The target is PurS, a subunit of phosphoribosylformylglycinamidine synthase from Thermomicrobiales. Its binding site consists mainly of two loops and their adjoining helix ends, mixing nonpolar and charged residues.

Target sequence: MKGDSLGRQPWIIEAEIMPRSGVNDPQGEAVMSGLHALGFSGATRVRCGTVIRIETVASSEADAIRQGTEMCERLLANPVIEQYVVSASLATAASR

The starting design is an 81-residue minibinder that meets this site with two helices: SPEEEFERQVRELTETFIAAMEANAKKLRDILAEIEARGGEDAEEQKRNVILFLGMKAAGRTKWFLDTLQFIIEAYEEALQ

Backbone model:
């Protein structure tokens, strides 16, 4: 895909949003209990989160990550109870 | 004691829940003000969508609070046995 007049190309931002360390995760506890019931007795901790994928235009990987970080800070993540990891990849026809 | 631990856990959970809801409300207020200042033909639809998203986050946080509270209650009842 050809970038626009500012050198920007399509990117996919992936925001992985998880409970902060030390914050209870009752969904994770329920999942762990279910895993134990199914015989996965070695599961000792489960943490559940949300992955948000965002298509955007950016001039570089660093620019895409900067955009994703701002999205998390301004909207996607609650700073009291959540933490996030942002990554980015080019949105190319190879995604097929 | 079990009672003291229960009271501590409920207090900590409640304070965290309140802080998380306040952070959510602040984001909502700030974004709505930004949309209003920008204006435009789509402003009311944009506000509605942000309200929906952050409202859904608030609902999820309320569920988290209630589920965690139930876990704390069950641990307390078990400790009394």
């Amino acid at each position: 895909m050809k970038g626009d007049s500012l050198g920007r190309q399509p990117w996919i931002i992936e925001a992985e949003i998880m409970p902060r360390s030390g914050v209870n995760d009752p969904q994770g506890e329920a999942v762990m209990s279910g895993l134990h019931a199914l015989g996965f007795s070695g599961a000792t901790r489960v943490r559940c989160g949300t992955v948000i994928r965002i298509e955007t235009v950016a001039s570089s990987e660093a620019d895409a990550i900067r955009q994703g970080t701002e999205m998390c800070e301004r909207l996607l993540a609650n700073p009291v109870i959540e933490q996030y990891v942002v990554s980015a990849s080019l949105a190319t026809a190879a995604s097929r | 004691s079990p009672e003291e631990e229960f009271e501590r856990q409920v207090r900590e959970l409640t304070e965290t829940f309140i802080a998380a809801m306040e952070a959510n409300a602040k984001k909502l207020r700030d974004i709505l003000a930004e949309i209003e200042a920008r204006g435009g033909e789509d402003a009311e639809e944009q506000k509605r969508n942000v309200i929906l998203f952050l409202g859904m986050k608030a609902a999820g946080r309320t569920k988290w609070f209630l589920d965690t509270l139930q876990f704390i209650i069950e641990a307390y009842e078990e400790a009394l046995q």

All structures and binding outcomes here come from prediction, and none has been measured. Each trial is compared with the current lead, initially the starting design.

Q: Trial 1 changes L to Y at position 54, where the binder's second helix touches target L75. Does the variant retain less predicted affinity than the current lead?

A: Yes, far less. No reliable complex emerges, perhaps because tyrosine is too bulky or polar for this leucine-to-leucine contact.

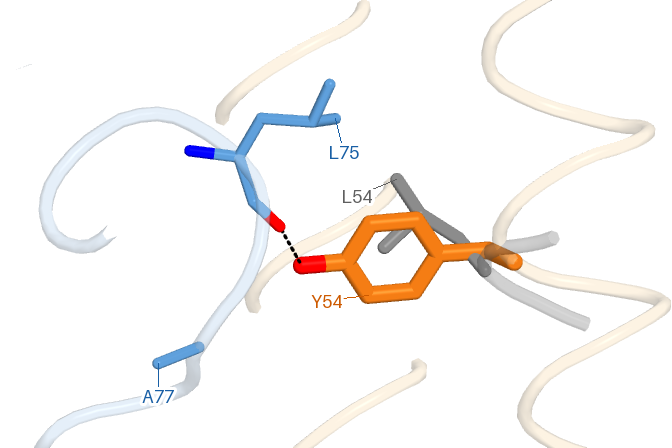
L to Y at position 54 with target L75 and A77; the old side chain is gray, the new one orange and target residues blue. The close-ups each come from a single predicted structure, whose polar contacts are dashed; the description keeps to bonds found in a majority of the models.

Q: Binder K57, on the second helix, hydrogen-bonds to the target's L76 backbone and forms a salt bridge with its E82. Is K to V at position 57 worth making?

A: Probably not; binding is predicted to fall, and the binder's placement becomes uncertain. A short, uncharged valine side chain can make neither interaction, which likely explains the loss.

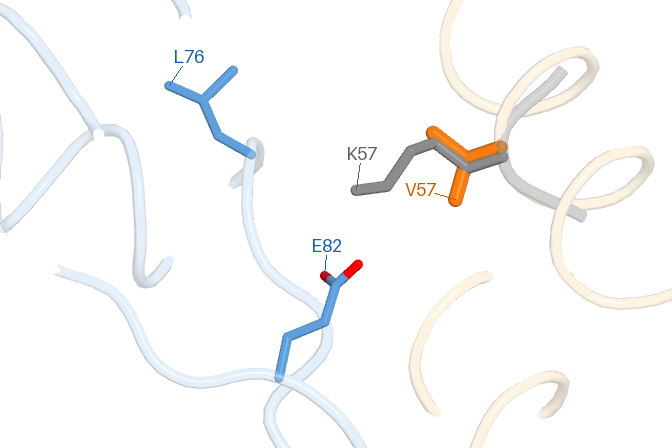
K to V at position 57, with target L76 and E82.

Q: On the first helix, binder A20 touches target V80 and I81 and shares a backbone hydrogen bond with N78, while binder I31 meets target L75. Do A to P at position 20 and I to E at position 31 impair binding?

A: Yes, predicted binding suffers greatly, with no dependable structure. Proline may distort the helix, and glutamate may bring charge against leucine, but their effects cannot be separated.

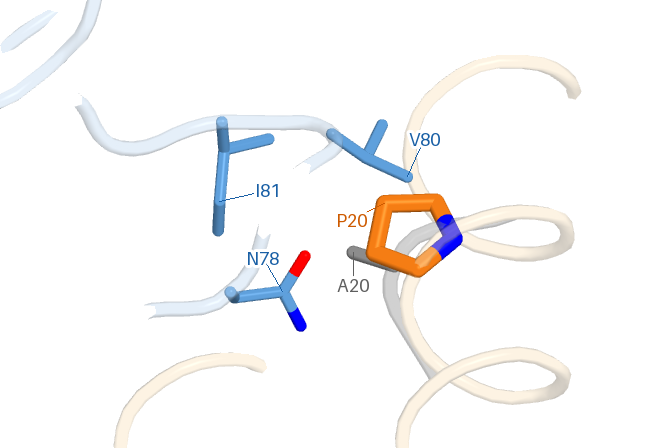
A to P at position 20, overlaid on the earlier design's pose, with target N78, V80 and I81.

Q: Binder F71, on the second helix, has no consistent target contact. With F to Q at position 71, does the binder hold on as well as before?

A: Yes, and even better in the prediction. Q71 reaches target P26 and E29, and its flexible amide plausibly suits this partly polar edge. The variant becomes the current lead.

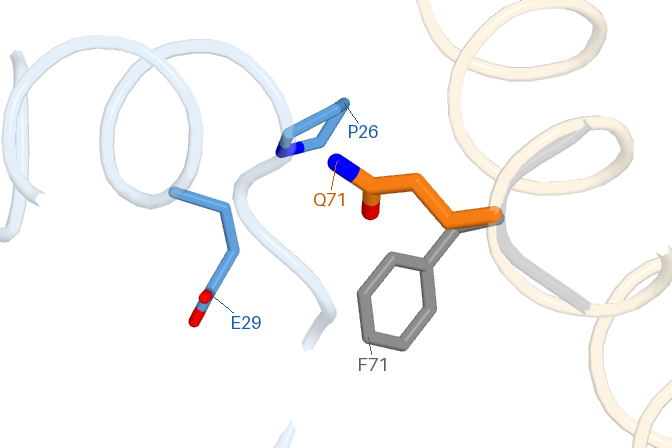
F to Q at position 71, with target P26 and E29.

Q: On the first helix, binder A23 rests against target P79, while binder A25 has no regular partner. Is A to V at position 23 with A to G at position 25 an upgrade?

A: No, a predicted downgrade. V23 touches target N78 instead, and G25 still has no partner. Either the shifted contact or glycine's tendency to loosen helices could be responsible.

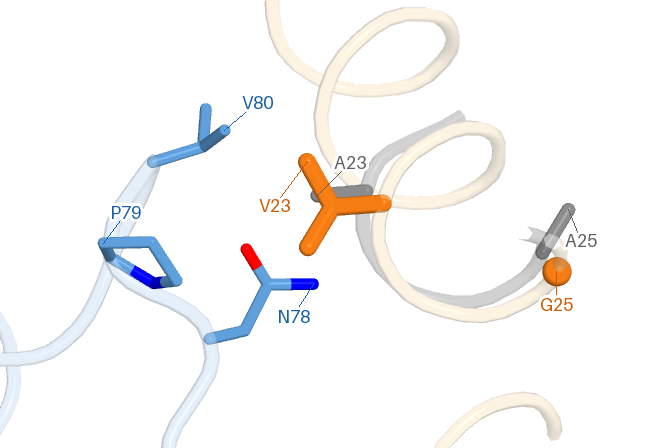
A to V at position 23 and A to G at position 25, with target N78, P79 and V80.

Q: Trial 6 pairs A to V at position 23, beside target P79, with E to K at position 78, outside the interface on the second helix. Is complex formation favored or disfavored?

A: Neither; predicted binding is about the same. V23 again meets target N78, K78 stays clear, and binder I31 loses target L75. Neither mutation is kept.

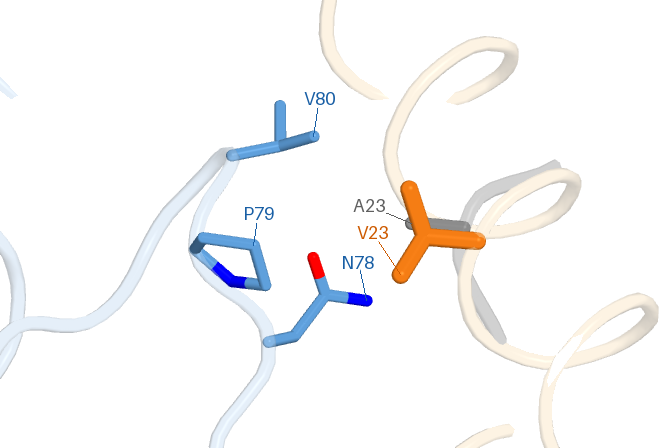
A to V at position 23, with target N78, P79 and V80.

Q: Binder T68, on the second helix, lies against target N24. Does T to W at position 68 leave less predicted affinity?

A: No, about as much. Tryptophan keeps target N24 and adds P26, but the extra contact brings no evident benefit, and T68 stays.

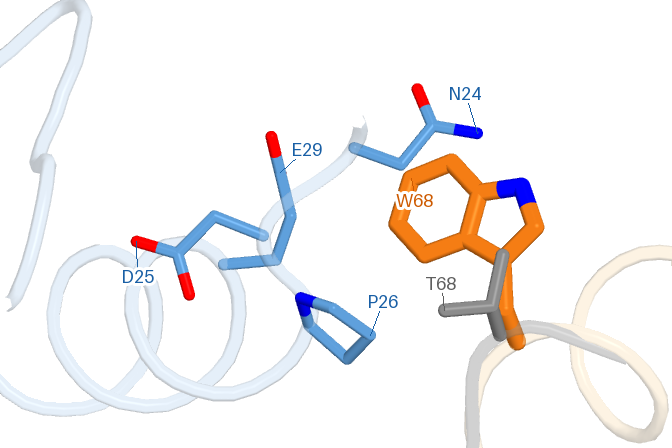
T to W at position 68, with target N24, D25, P26 and E29.

Q: Binder I31 and L54 both touch target L75. Is it worth combining I to R at position 31 with L to F at position 54?

A: Probably not; binding is predicted to fall sharply, and the binder cannot be reliably placed. Charge or added bulk around target L75 may be at fault.

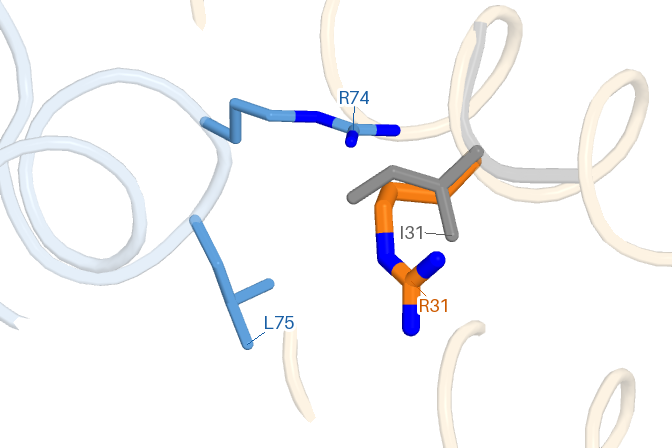
I to R at position 31, overlaid on the earlier design's pose, with target R74 and L75.

Q: Does A to V at position 23, next to target P79, impair binding by itself?

A: No, modelled binding is essentially intact, and the current lead stands. V23 meets target N78, and binder I31 again loses target L75. This points to glycine as the liability in trial 5, at least alongside valine.

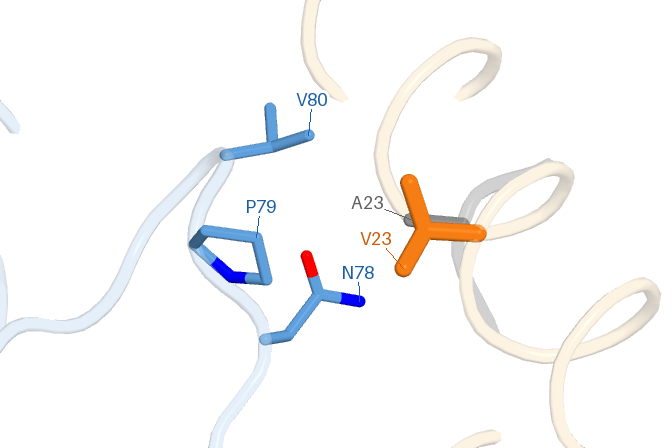
A to V at position 23, with target N78, P79 and V80.

Q: Binder E34, on the first helix, forms a salt bridge with target R74, and binder K57 engages target L76 and E82. With E to Y at position 34 and K to Y at position 57, does the binder hold on as well?

A: No, it is predicted to hold less well. Y34 only grazes target R74, while Y57 touches target N78 and E82, hydrogen-bonding to the latter. Binder F53 loses target L76, and binder R61 loses its salt bridge to E82. The new contacts apparently cannot replace those lost.

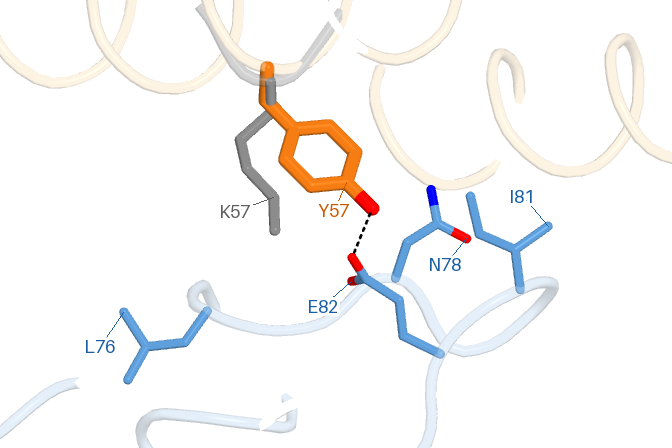
K to Y at position 57, with target L76, N78, I81 and E82.

Q: Trial 11 combines K to H at position 57, the partner of target L76 and E82, with Q to N at position 71, beside target P26 and E29. Is this an upgrade?

A: No, a large predicted downgrade. H57 scarcely reaches lysine's partners, and N71 hydrogen-bonds to target E29 but leaves P26. Binder W64 gains target I81, while binder K27 loses its bond to the target's E73 backbone. Shorter reach at either mutated position may be the cause.

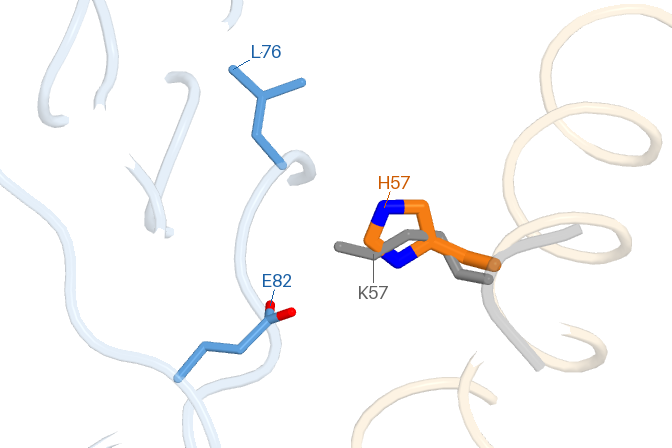
K to H at position 57, with target L76 and E82.

Q: Binder A20 contacts target N78, V80 and I81, and binder Q71 contacts target P26 and E29. Is complex formation favored or disfavored by A to R at position 20 with Q to M at position 71?

A: Strongly disfavored in the prediction, with no trustworthy arrangement. Crowding by arginine or loss of the amide could contribute.

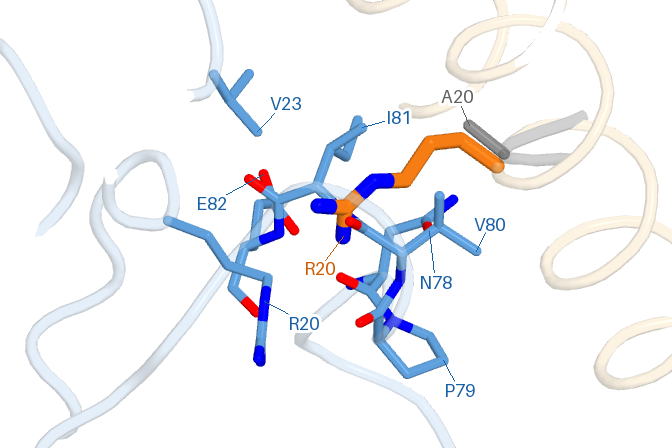
A to R at position 20, overlaid on the earlier design's pose, with target residues including N78, V80 and I81.

Q: Binder I31 touches target L75, and binder D67, on the second helix, touches target P26. Do I to N at position 31 and D to L at position 67 leave less predicted affinity?

A: Yes, less. N31 trades target L75 for a hydrogen bond to the R74 backbone, while L67 keeps target P26. Either change in polarity might be costly.

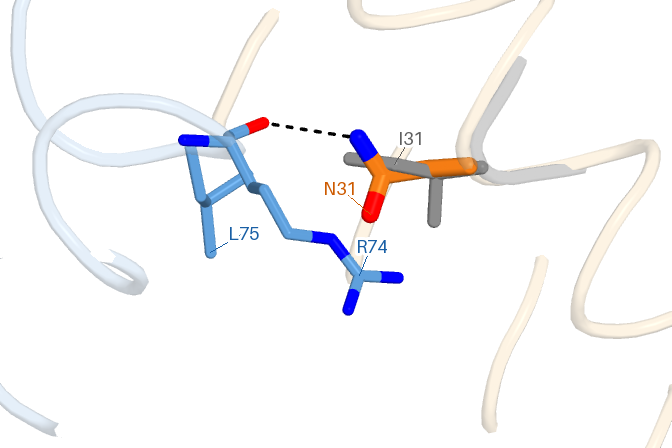
I to N at position 31, with target R74 and L75.

Q: Is A to R at position 20, facing target N78, V80 and I81, worth making alone?

A: Probably not; a steep fall in binding is predicted, and no convincing complex forms. Arginine suffices to explain trial 12, probably because the target loop lies too close for a long, charged side chain.

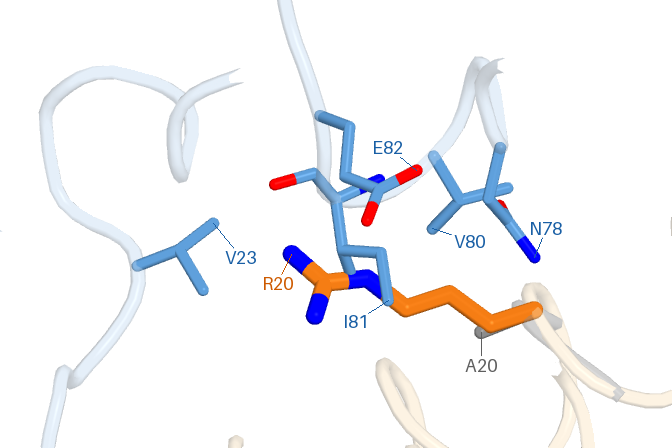
A to R at position 20, overlaid on the earlier design's pose, with target V23, N78, V80, I81 and E82.

Q: Does D to T at position 67, where aspartate meets target P26, impair binding?

A: Yes, computed binding is impaired. T67 still touches target P26, so contacts do not explain the drop.

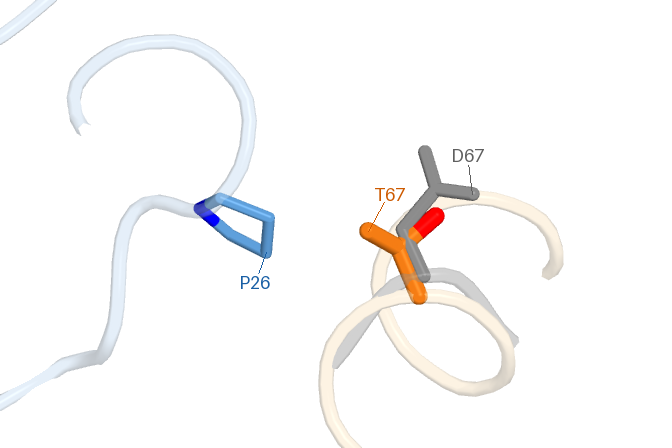
D to T at position 67, with target P26.

Q: On the second helix, binder R61 touches target I81 and forms a salt bridge with E82, while binder E78 has no regular partner. With R to I at position 61 and E to K at position 78, does the binder hold on as well?

A: Yes, and far better in the prediction; both mutations enter the current lead. I61 keeps target I81 without the salt bridge, binder W64 also gains I81, and binder I31 loses target L75. K78 stays clear and made little difference in trial 6, so closer nonpolar packing by I61 is the likelier cause, though that mutation is not tested alone.

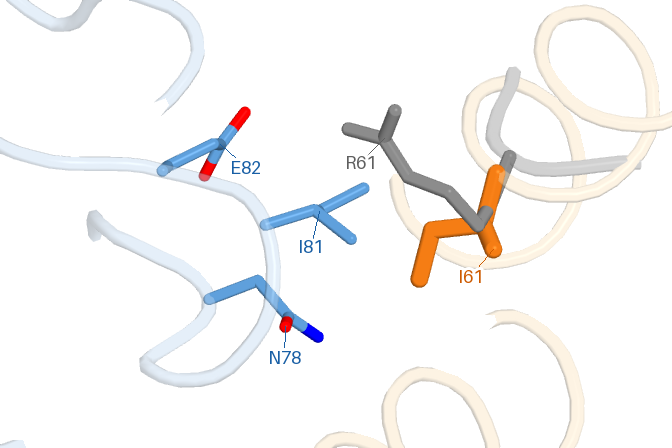
R to I at position 61, with target N78, I81 and E82.

Q: Binder K27, on the first helix, touches target R74 and hydrogen-bonds to the backbone of target E73 and A77. Is K to L at position 27 an upgrade?

A: No, more of a predicted sidegrade, so K27 stays. Leucine retains only target R74, suggesting that those hydrogen bonds add little overall.

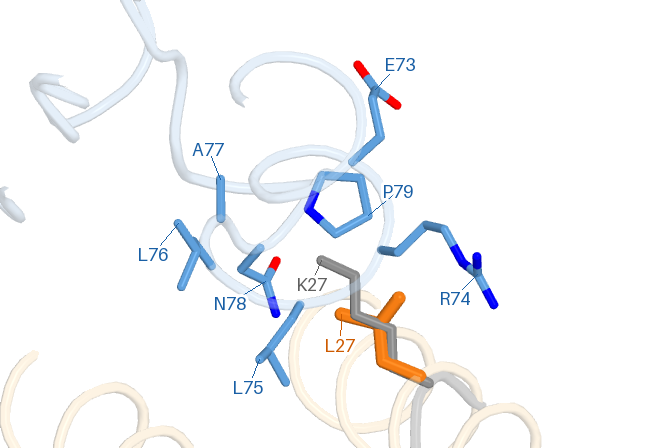
K to L at position 27, with target E73 through P79.

Q: Binder A23 meets target P79; binder W64, on the second helix, covers target V23, P26 and I81 and hydrogen-bonds to the N24 backbone. Is complex formation favored or disfavored by A to P at position 23 with W to F at position 64?

A: Disfavored, as modelled. P23 keeps target P79, but F64 touches only target V23 and N24, without the hydrogen bond. Binder Q71 gains a hydrogen bond to target N24, while binder T68 loses N24 and binder A20 loses target I81. The smaller ring or helix strain from proline could be responsible.

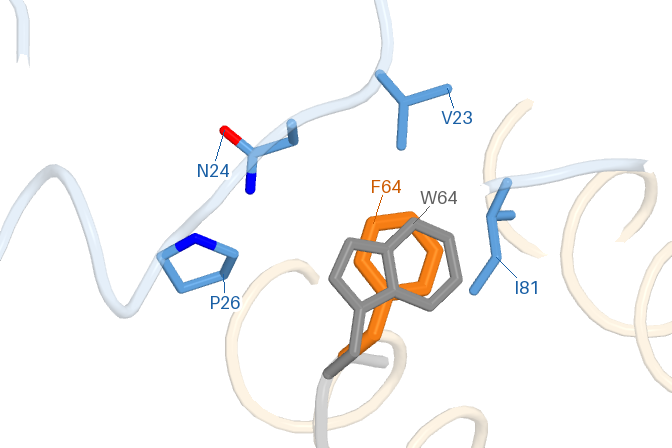
W to F at position 64, with target V23, N24, P26 and I81.

The best design overall comes from trial 16, and its predicted binding far exceeds the starting design's. It carries R to I at position 61, F to Q at position 71 and E to K at position 78.

Final sequence: SPEEEFERQVRELTETFIAAMEANAKKLRDILAEIEARGGEDAEEQKRNVILFLGMKAAGITKWFLDTLQQIIEAYEKALQ

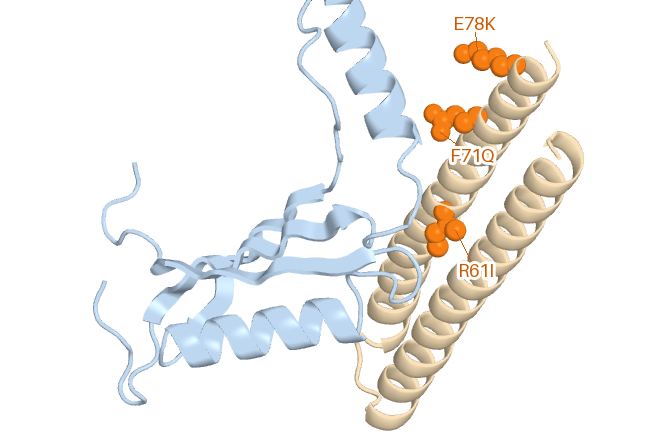
The final complex, with the target pale blue, the binder pale orange and side chains that differ from the start as orange spheres.

The predictions favor a closely fitted nonpolar center: small binder A20 against target V80 and I81, binder I61 beside I81, and binder L54 against target L75. Binder W64 spans both target loops, although its contribution is not isolated. Around this center they favor lysine at position 57, reaching the target's L76 backbone and E82, with aspartate at 67 and glutamine at 71 near target P26.

Binder positions 23, 27 and 68 tolerate valine, leucine and tryptophan, respectively, without predicted gain. The predictions argue against arginine at 20, tyrosine at 54, valine at 57 and threonine at 67. Paired mutations also caution, less firmly, against polar residues at 31 and proline or glycine within the first helix.